Researcher: The target is a plasmid stabilization protein from the Parcubacteria group, possibly one domain of it: MYTILQTSSARRQYKKLPRDVAENVAKLFTGEFAEDPFSSTLDIVKLKVPISGYRIRAGDYRILYTVEKKQITVYSIKHRKDAYRR

The starting design is a 94-residue minibinder: SRVRRAARLSRRLLRMDEDDPDYFDAHDEVEDILHEISEAADRGEGVFGSDRLRRRFFYYYGYFQIAPYQRGSREARYYLRRLLRILRAAIRLQ

The predicted pose of the binder on its target:
């Protein structure tokens, strides 16, 4: 089972989520994702950068994370419409 | 074929206004088909017909994946135009 950490920016983004979205993200973090952050049954894609970086889709939200050993570090949580704003 | 479908979807997205209510669904659809192509190529399928096209695909696909989060839509569209050219070249080799 993987330990999930959040960067400071991801924690701020998480706290600003609508309540229902935050609840769904929390369920993701305590379910299959925490057991296997590479699961083929989840909408996960490996990213070119950073090394060991991945993206998972959660409804309209995109969660970016890295995996090293048994640690998942979430570094971005954004609505897909906000990804196009720098 | 997936390559032909990817070319059609990419062209459609490149012609869409970014304010189109269907834009993000169309973008997701392009991401999905390009991902399927990347997986097929990783399994050793001869998707592109040449190693040069394969290497160029992975280069631009990698930047297309992250452009929305780091660069913005202008750069994402630039990489998608490059990917479309590669997909069309691969179609000609079939």
């Amino acid at each position: 089972m993987y330990t999930i950490l959040q960067t400071s920016s991801a924690r701020r983004q998480y706290k600003k989520l609508p309540r229902d979205v935050a609840e769904n993200v929390a369920k993701l973090f305590t379910g299959e994702f925490a057991e296997d952050p590479f699961s083929s049954t989840l909408d996960i894609v490996k990213l070119k950068v950073p090394i060991s970086g991945y993206r998972i889709r959660a409804g309209d939200y995109r969660i970016l994370y890295t995996v090293e050993k048994k640690q998942i570090t979430v570094y971005s949580i954004k609505h897909r419409k906000d990804a196009y704003r720098r | 074929s997936r390559v032909r479908r990817a070319a059609r979807l990419s062209r459609r997205l490149l012609r869409m206004d970014e304010d189109d209510p269907d834009y993000f669904d169309a973008h997701d659809e392009v991401e999905d088909i390009l991902h399927e192509i990347s997986e097929a190529a990783d399994r050793g399928e001869g998707v592109f017909g040449s190693d040069r096209l394969r290497r160029r695909f992975f280069y631009y696909y990698g930047y297309f994946q992250i452009a929305p989060y780091q660069r913005g839509s202008r750069e994402a569209r630039y990489y998608l135009r490059r990917l479309l050219r590669i997909l069309r070249a691969a179609i000609r080799l079939q």

Where does it sit?

Modeller: On a patch of target strands and loops. The binder's second helix sets acidic residues against the target's Arg55, Arg57, Arg62 and Arg80, while its third lies along Lys46 to Val49. All structures and outcomes here are predictions, so experiments could disagree.

Researcher: Is the binder's aspartate 28 to glutamine tolerated without loss of affinity?

Modeller: No, predicted affinity falls sharply. Asp28, in the second helix, forms salt bridges with the target's Arg57, Arg62 and Arg80. With neutral glutamine, no reliable bound structure emerges, which suggests this arginine cluster needs a countercharge.

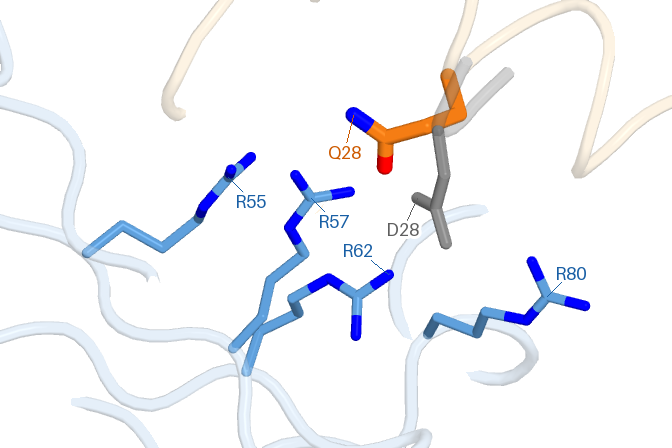
Aspartate 28 to glutamine near Arg55, Arg57, Arg62 and Arg80, with the old side chain gray, the new orange and target residues blue. These views use one predicted model apiece and draw its polar contacts as dashes; the text goes by what most predictions agree on, which may be fewer bonds.

Researcher: Would phenylalanine 24 to methionine make a stronger or weaker binder?

Modeller: Neither; predicted binding is comparable. Phe24, in the same helix, rests against the target's Arg80, Lys81 and Tyr84. Methionine, also large and nonpolar, retains Arg80 and Tyr84, apparently enough.

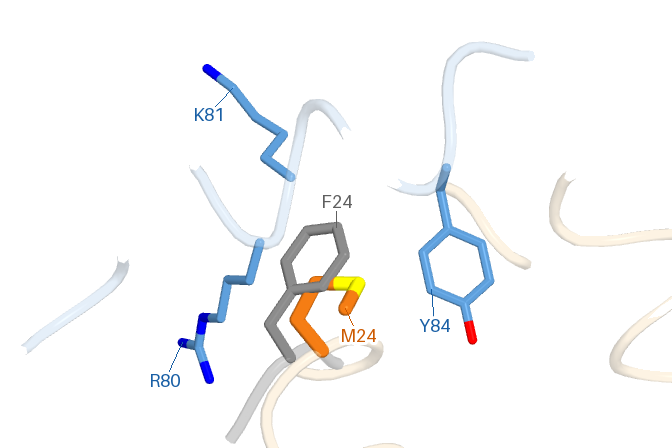
Phenylalanine 24 to methionine, with the target's Arg80, Lys81 and Tyr84.

Researcher: Could glycine 72 to alanine boost binding?

Modeller: No, predicted binding stays level. This loop glycine only grazes the target's Tyr84 and Arg86, and alanine makes no lasting contact.

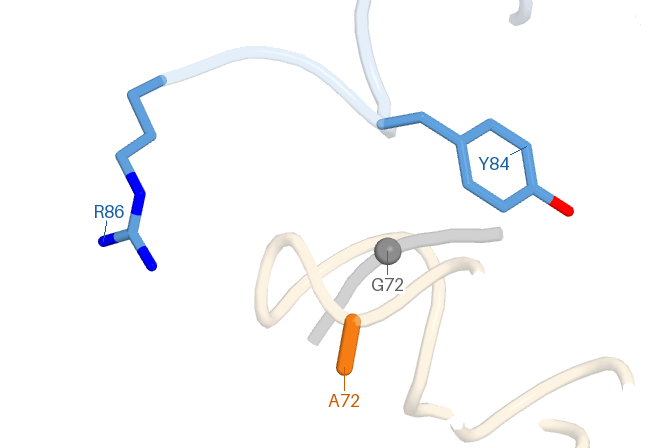
Glycine 72 to alanine, with the target's Tyr84 and Arg86.

Researcher: Proline 68 to tyrosine: keep or toss?

Modeller: Either, as predicted binding is much the same, so the start remains the running best. Pro68, in the third helix, sits against the target's Tyr84. Tyrosine adds contact with Ala83 and a hydrogen bond to Arg80's backbone, without evident benefit.

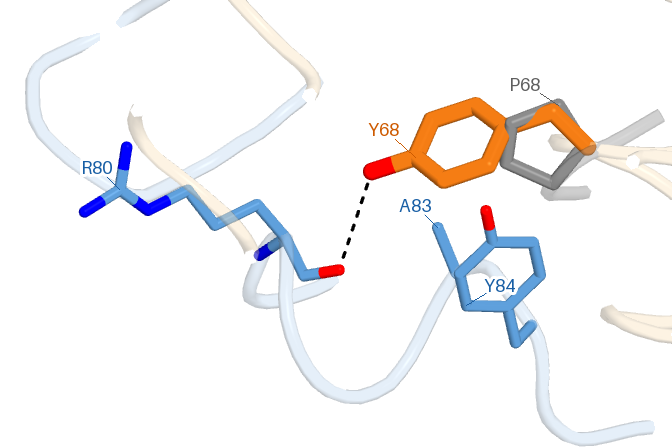
Proline 68 to tyrosine, with the target's Arg80, Ala83 and Tyr84.

Researcher: How does the tyrosine 59 to isoleucine mutant fare against the running best?

Modeller: About equally, by prediction. Both side chains merely brush the target's Lys48 from the third helix, so little seems at stake.

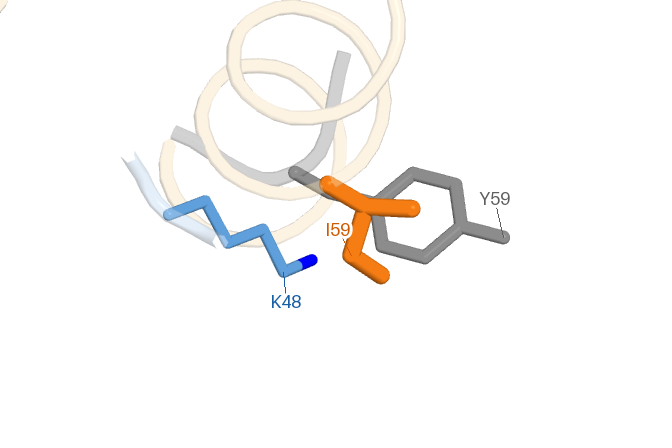
Tyrosine 59 to isoleucine, with the target's Lys48.

Researcher: Is arginine 71 to lysine tolerated?

Modeller: Yes, with predicted affinity essentially unchanged. This third-helix position stays positive, and either residue hardly reaches the target's Arg86.

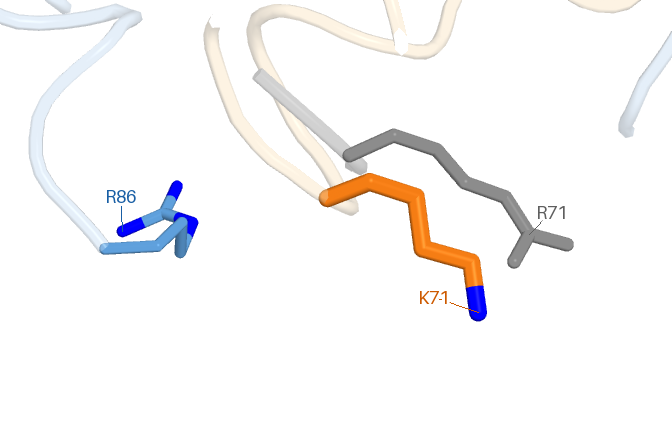
Arginine 71 to lysine, with the target's Arg86.

Researcher: Would phenylalanine 24 to aspartate bind more strongly or weakly?

Modeller: Far more weakly, in the prediction. The ring's packing against the target's Arg80, Lys81 and Tyr84 gives way to no dependable bound arrangement. Perhaps this version of the binder relies on nonpolar bulk there, which methionine supplies and aspartate lacks.

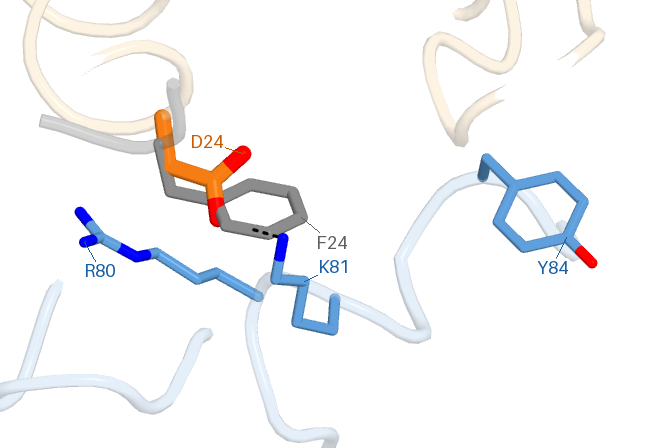
Phenylalanine 24 to aspartate, with the target's Arg80, Lys81 and Tyr84.

Researcher: Could proline 68 to valine boost binding?

Modeller: Yes, predicted binding improves, making this the running best. Valine preserves the packing on the target's Tyr84 and adds a backbone-to-backbone hydrogen bond with Arg85. The binder's Asp28 also replaces His27 in hydrogen bonding to Tyr84. Removing proline frees a backbone NH, but tyrosine does that too, so valine's compact shape may matter.

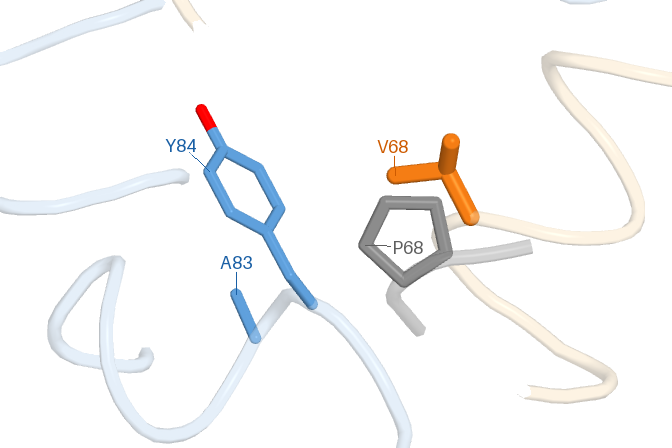
Proline 68 to valine, with the target's Ala83 and Tyr84.

Researcher: Glutamate 31 to leucine: keep or toss?

Modeller: Toss; predicted binding worsens. From the second helix, Glu31 forms salt bridges with the target's Arg55 and Arg57. Leucine gives up both and leans on Tyr84, apparently a poor exchange.

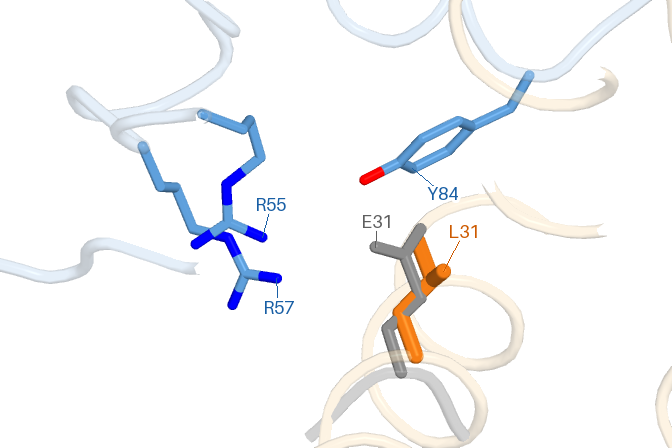
Glutamate 31 to leucine, with the target's Arg55, Arg57 and Tyr84.

Researcher: With Val68 in place, how does phenylalanine 24 to aspartate fare?

Modeller: About equally with the running best, by prediction, so Phe24 stays. Aspartate loses the ring's contacts with the target's Lys81 and Arg86, but retains Arg80 and Tyr84 and forms a salt bridge with Arg85. Val68 may allow that compensation, making the same substitution harmless here.

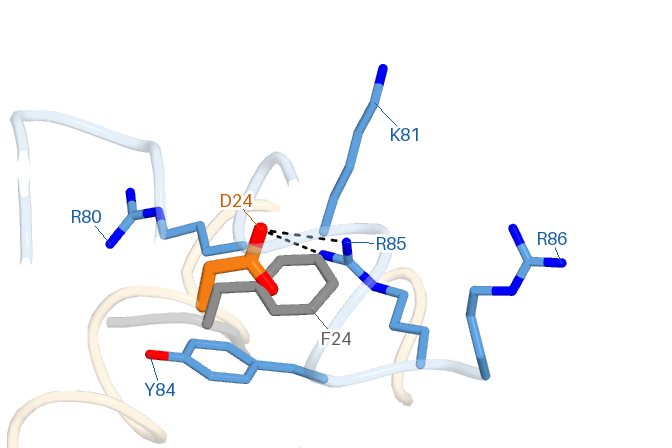
Phenylalanine 24 to aspartate, with the target's Arg80, Lys81, Tyr84, Arg85 and Arg86.

Researcher: Is glutamate 18 to serine tolerated?

Modeller: No, predicted affinity drops. Glu18, in a loop, pairs with the target's Arg86. Short, neutral serine holds no stable contact, and the lost salt bridge is the likely cost.

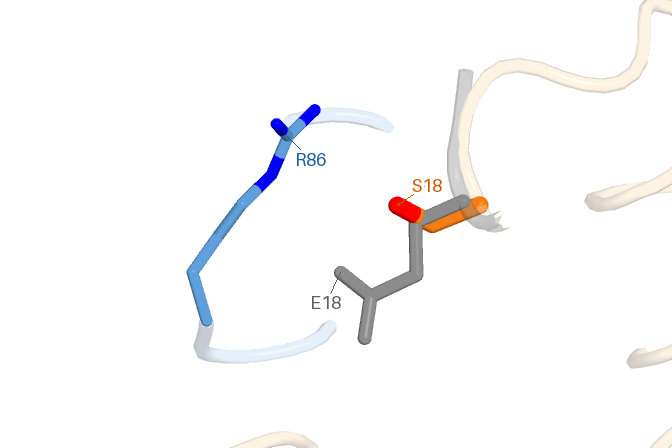
Glutamate 18 to serine, with the target's Arg86.

Researcher: Would phenylalanine 24 to glutamine make a stronger or weaker binder?

Modeller: Weaker, as modelled. Glutamine retains most of the ring's contacts and hydrogen bonds to the target's Arg80, but the binder shifts and Glu31 loses its salt bridge to Arg55. Glutamine offers neither nonpolar bulk nor negative charge, which may explain it.

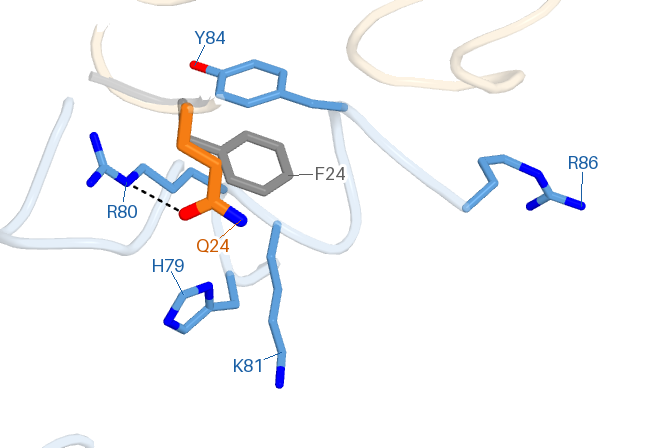
Phenylalanine 24 to glutamine, with the target's His79, Arg80, Lys81, Tyr84 and Arg86.

Researcher: Could serine 73 to alanine boost binding?

Modeller: No, predicted binding holds level. This fourth-helix serine hydrogen bonds to the target's Arg85 backbone to backbone. Alanine keeps that bond and adds one with Arg86, so the hydroxyl seems dispensable.

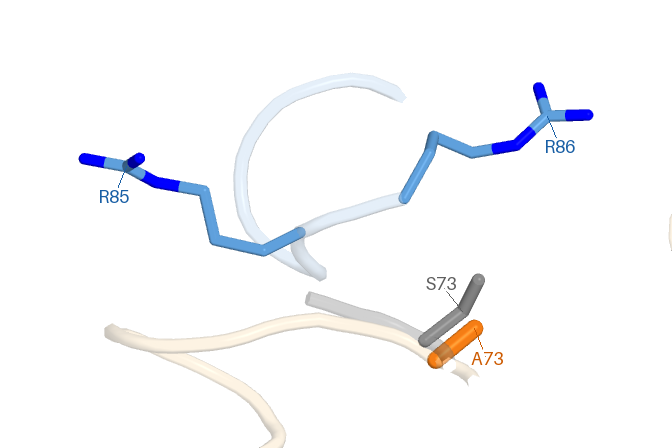
Serine 73 to alanine, with the target's Arg85 and Arg86.

Researcher: Isoleucine 66 to valine: keep or toss?

Modeller: Either; predicted binding is comparable, and Ile66 stays. From the third helix, it contacts the target's Lys48 and Val49. Valine, one carbon smaller, holds only Val49, at no apparent cost.

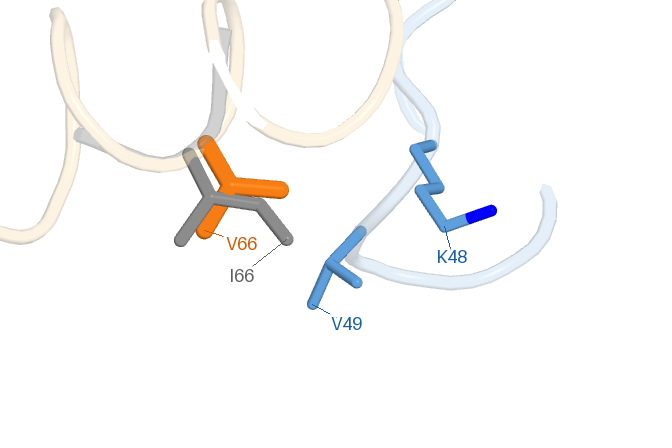
Isoleucine 66 to valine, with the target's Lys48 and Val49.

Researcher: How does the histidine 27 to methionine mutant fare?

Modeller: Better, by prediction, and it becomes the running best. His27, in the second helix, lies against the target's Tyr84, whereas methionine has no persistent target contact. The binder repositions: Asp28 gains a backbone hydrogen bond with the target's Arg57, Asp42 pairs with Lys48, and Phe58 packs against that lysine. The benefit is probably indirect.

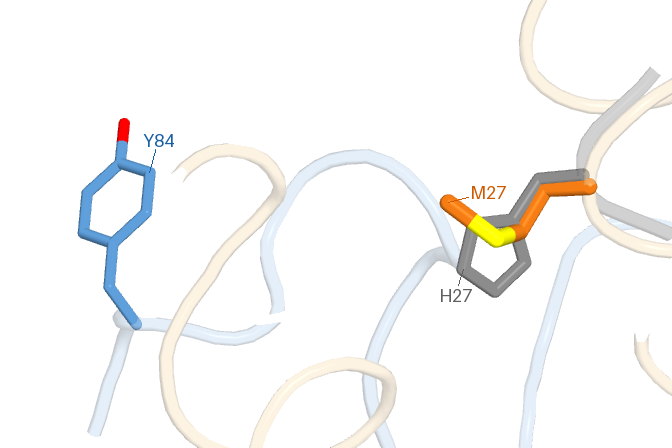
Histidine 27 to methionine, with the target's Tyr84.

Researcher: Is glutamate 39 to valine tolerated?

Modeller: Yes, with predicted affinity about the same. Glu39, in the second helix, only skims the target's Lys48, and valine makes no regular contact. An acid without a close partner seems to contribute little.

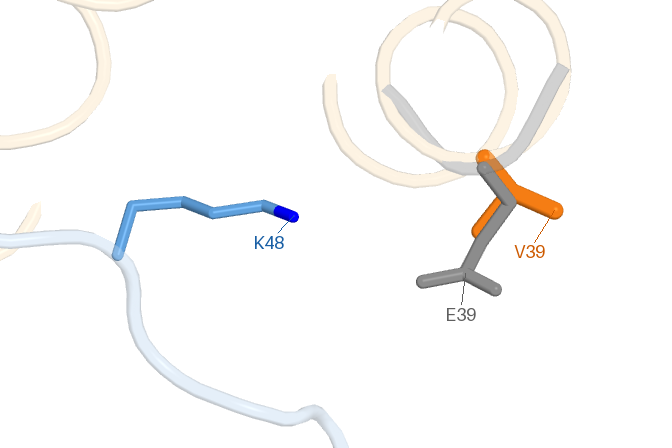
Glutamate 39 to valine, with the target's Lys48.

Researcher: With Met27 in place, would isoleucine 66 to valine bind more strongly or weakly?

Modeller: More strongly, as modelled, giving a new running best. Position 66 now faces the target's Pro50 and Ile51, and both side chains touch both. The smaller one may fit this new setting better, though the contacts don't show why.

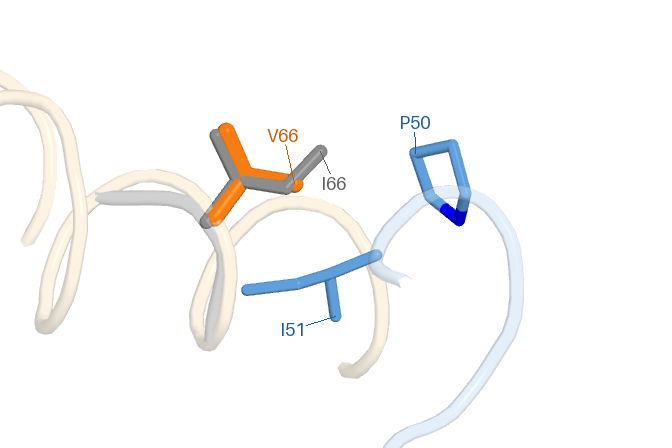
Isoleucine 66 to valine, with the target's Pro50 and Ile51.

Researcher: Could glycine 72 to asparagine boost binding?

Modeller: No, predicted binding falls steeply. Glycine grazes the target's Ala83 and Tyr84, asparagine only Tyr84. Elsewhere, the binder's Glu31 loses its salt bridges with Arg55 and Arg57, and Tyr69 its hydrogen bond to Arg55. Alanine is tolerated in the starting design, so asparagine's size or the shifted pose may be responsible.

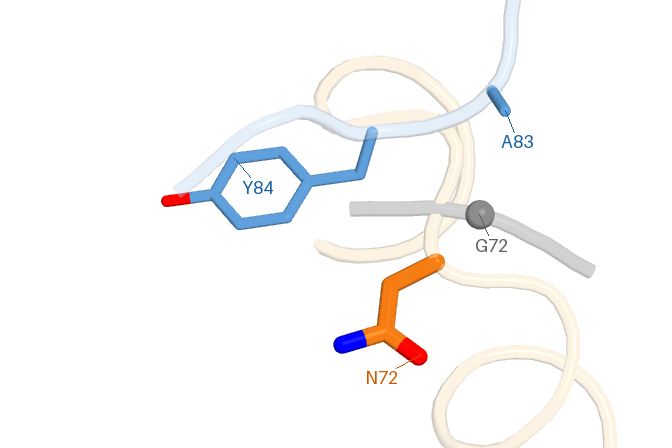
Glycine 72 to asparagine, with the target's Ala83 and Tyr84.

Researcher: Which design is best overall?

Modeller: The one combining proline 68 to valine, histidine 27 to methionine and isoleucine 66 to valine. It is predicted to bind far better than the start, with a confidently modelled interface: SRVRRAARLSRRLLRMDEDDPDYFDAMDEVEDILHEISEAADRGEGVFGSDRLRRRFFYYYGYFQVAVYQRGSREARYYLRRLLRILRAAIRLQ

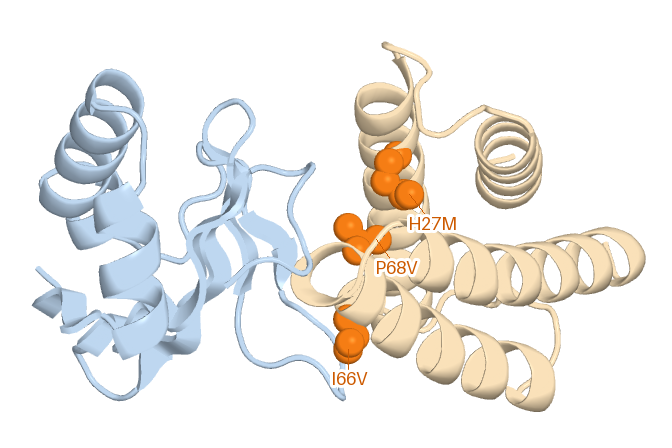
The final complex, with the target pale blue, the binder pale orange and side chains differing from the start as orange spheres.

Researcher: What does this target want from a binder?

Modeller: The predictions favor acids facing its arginines, above all the binder's Asp28 against Arg57, Arg62 and Arg80, and Glu31 against Arg55 and Arg57. The binder's Asp25, Asp32 and Asp42 add salt bridges, though no mutant tests them. Alongside, they favor nonpolar packing: Phe24 on the target's Arg80 and Lys81, compact Val66 on Pro50 and Ile51, and the untested Tyr69 across Leu47, Ile51 and Leu64. Valine at 68 and methionine at 27 appear to help by adjusting how the binder sits.

They disfavor removing the charge at binder positions 18, 28 or 31, glutamine at 24 and asparagine at 72. Aspartate at 24 is risky: like valine at 66, its predicted effect depends on the rest of the binder.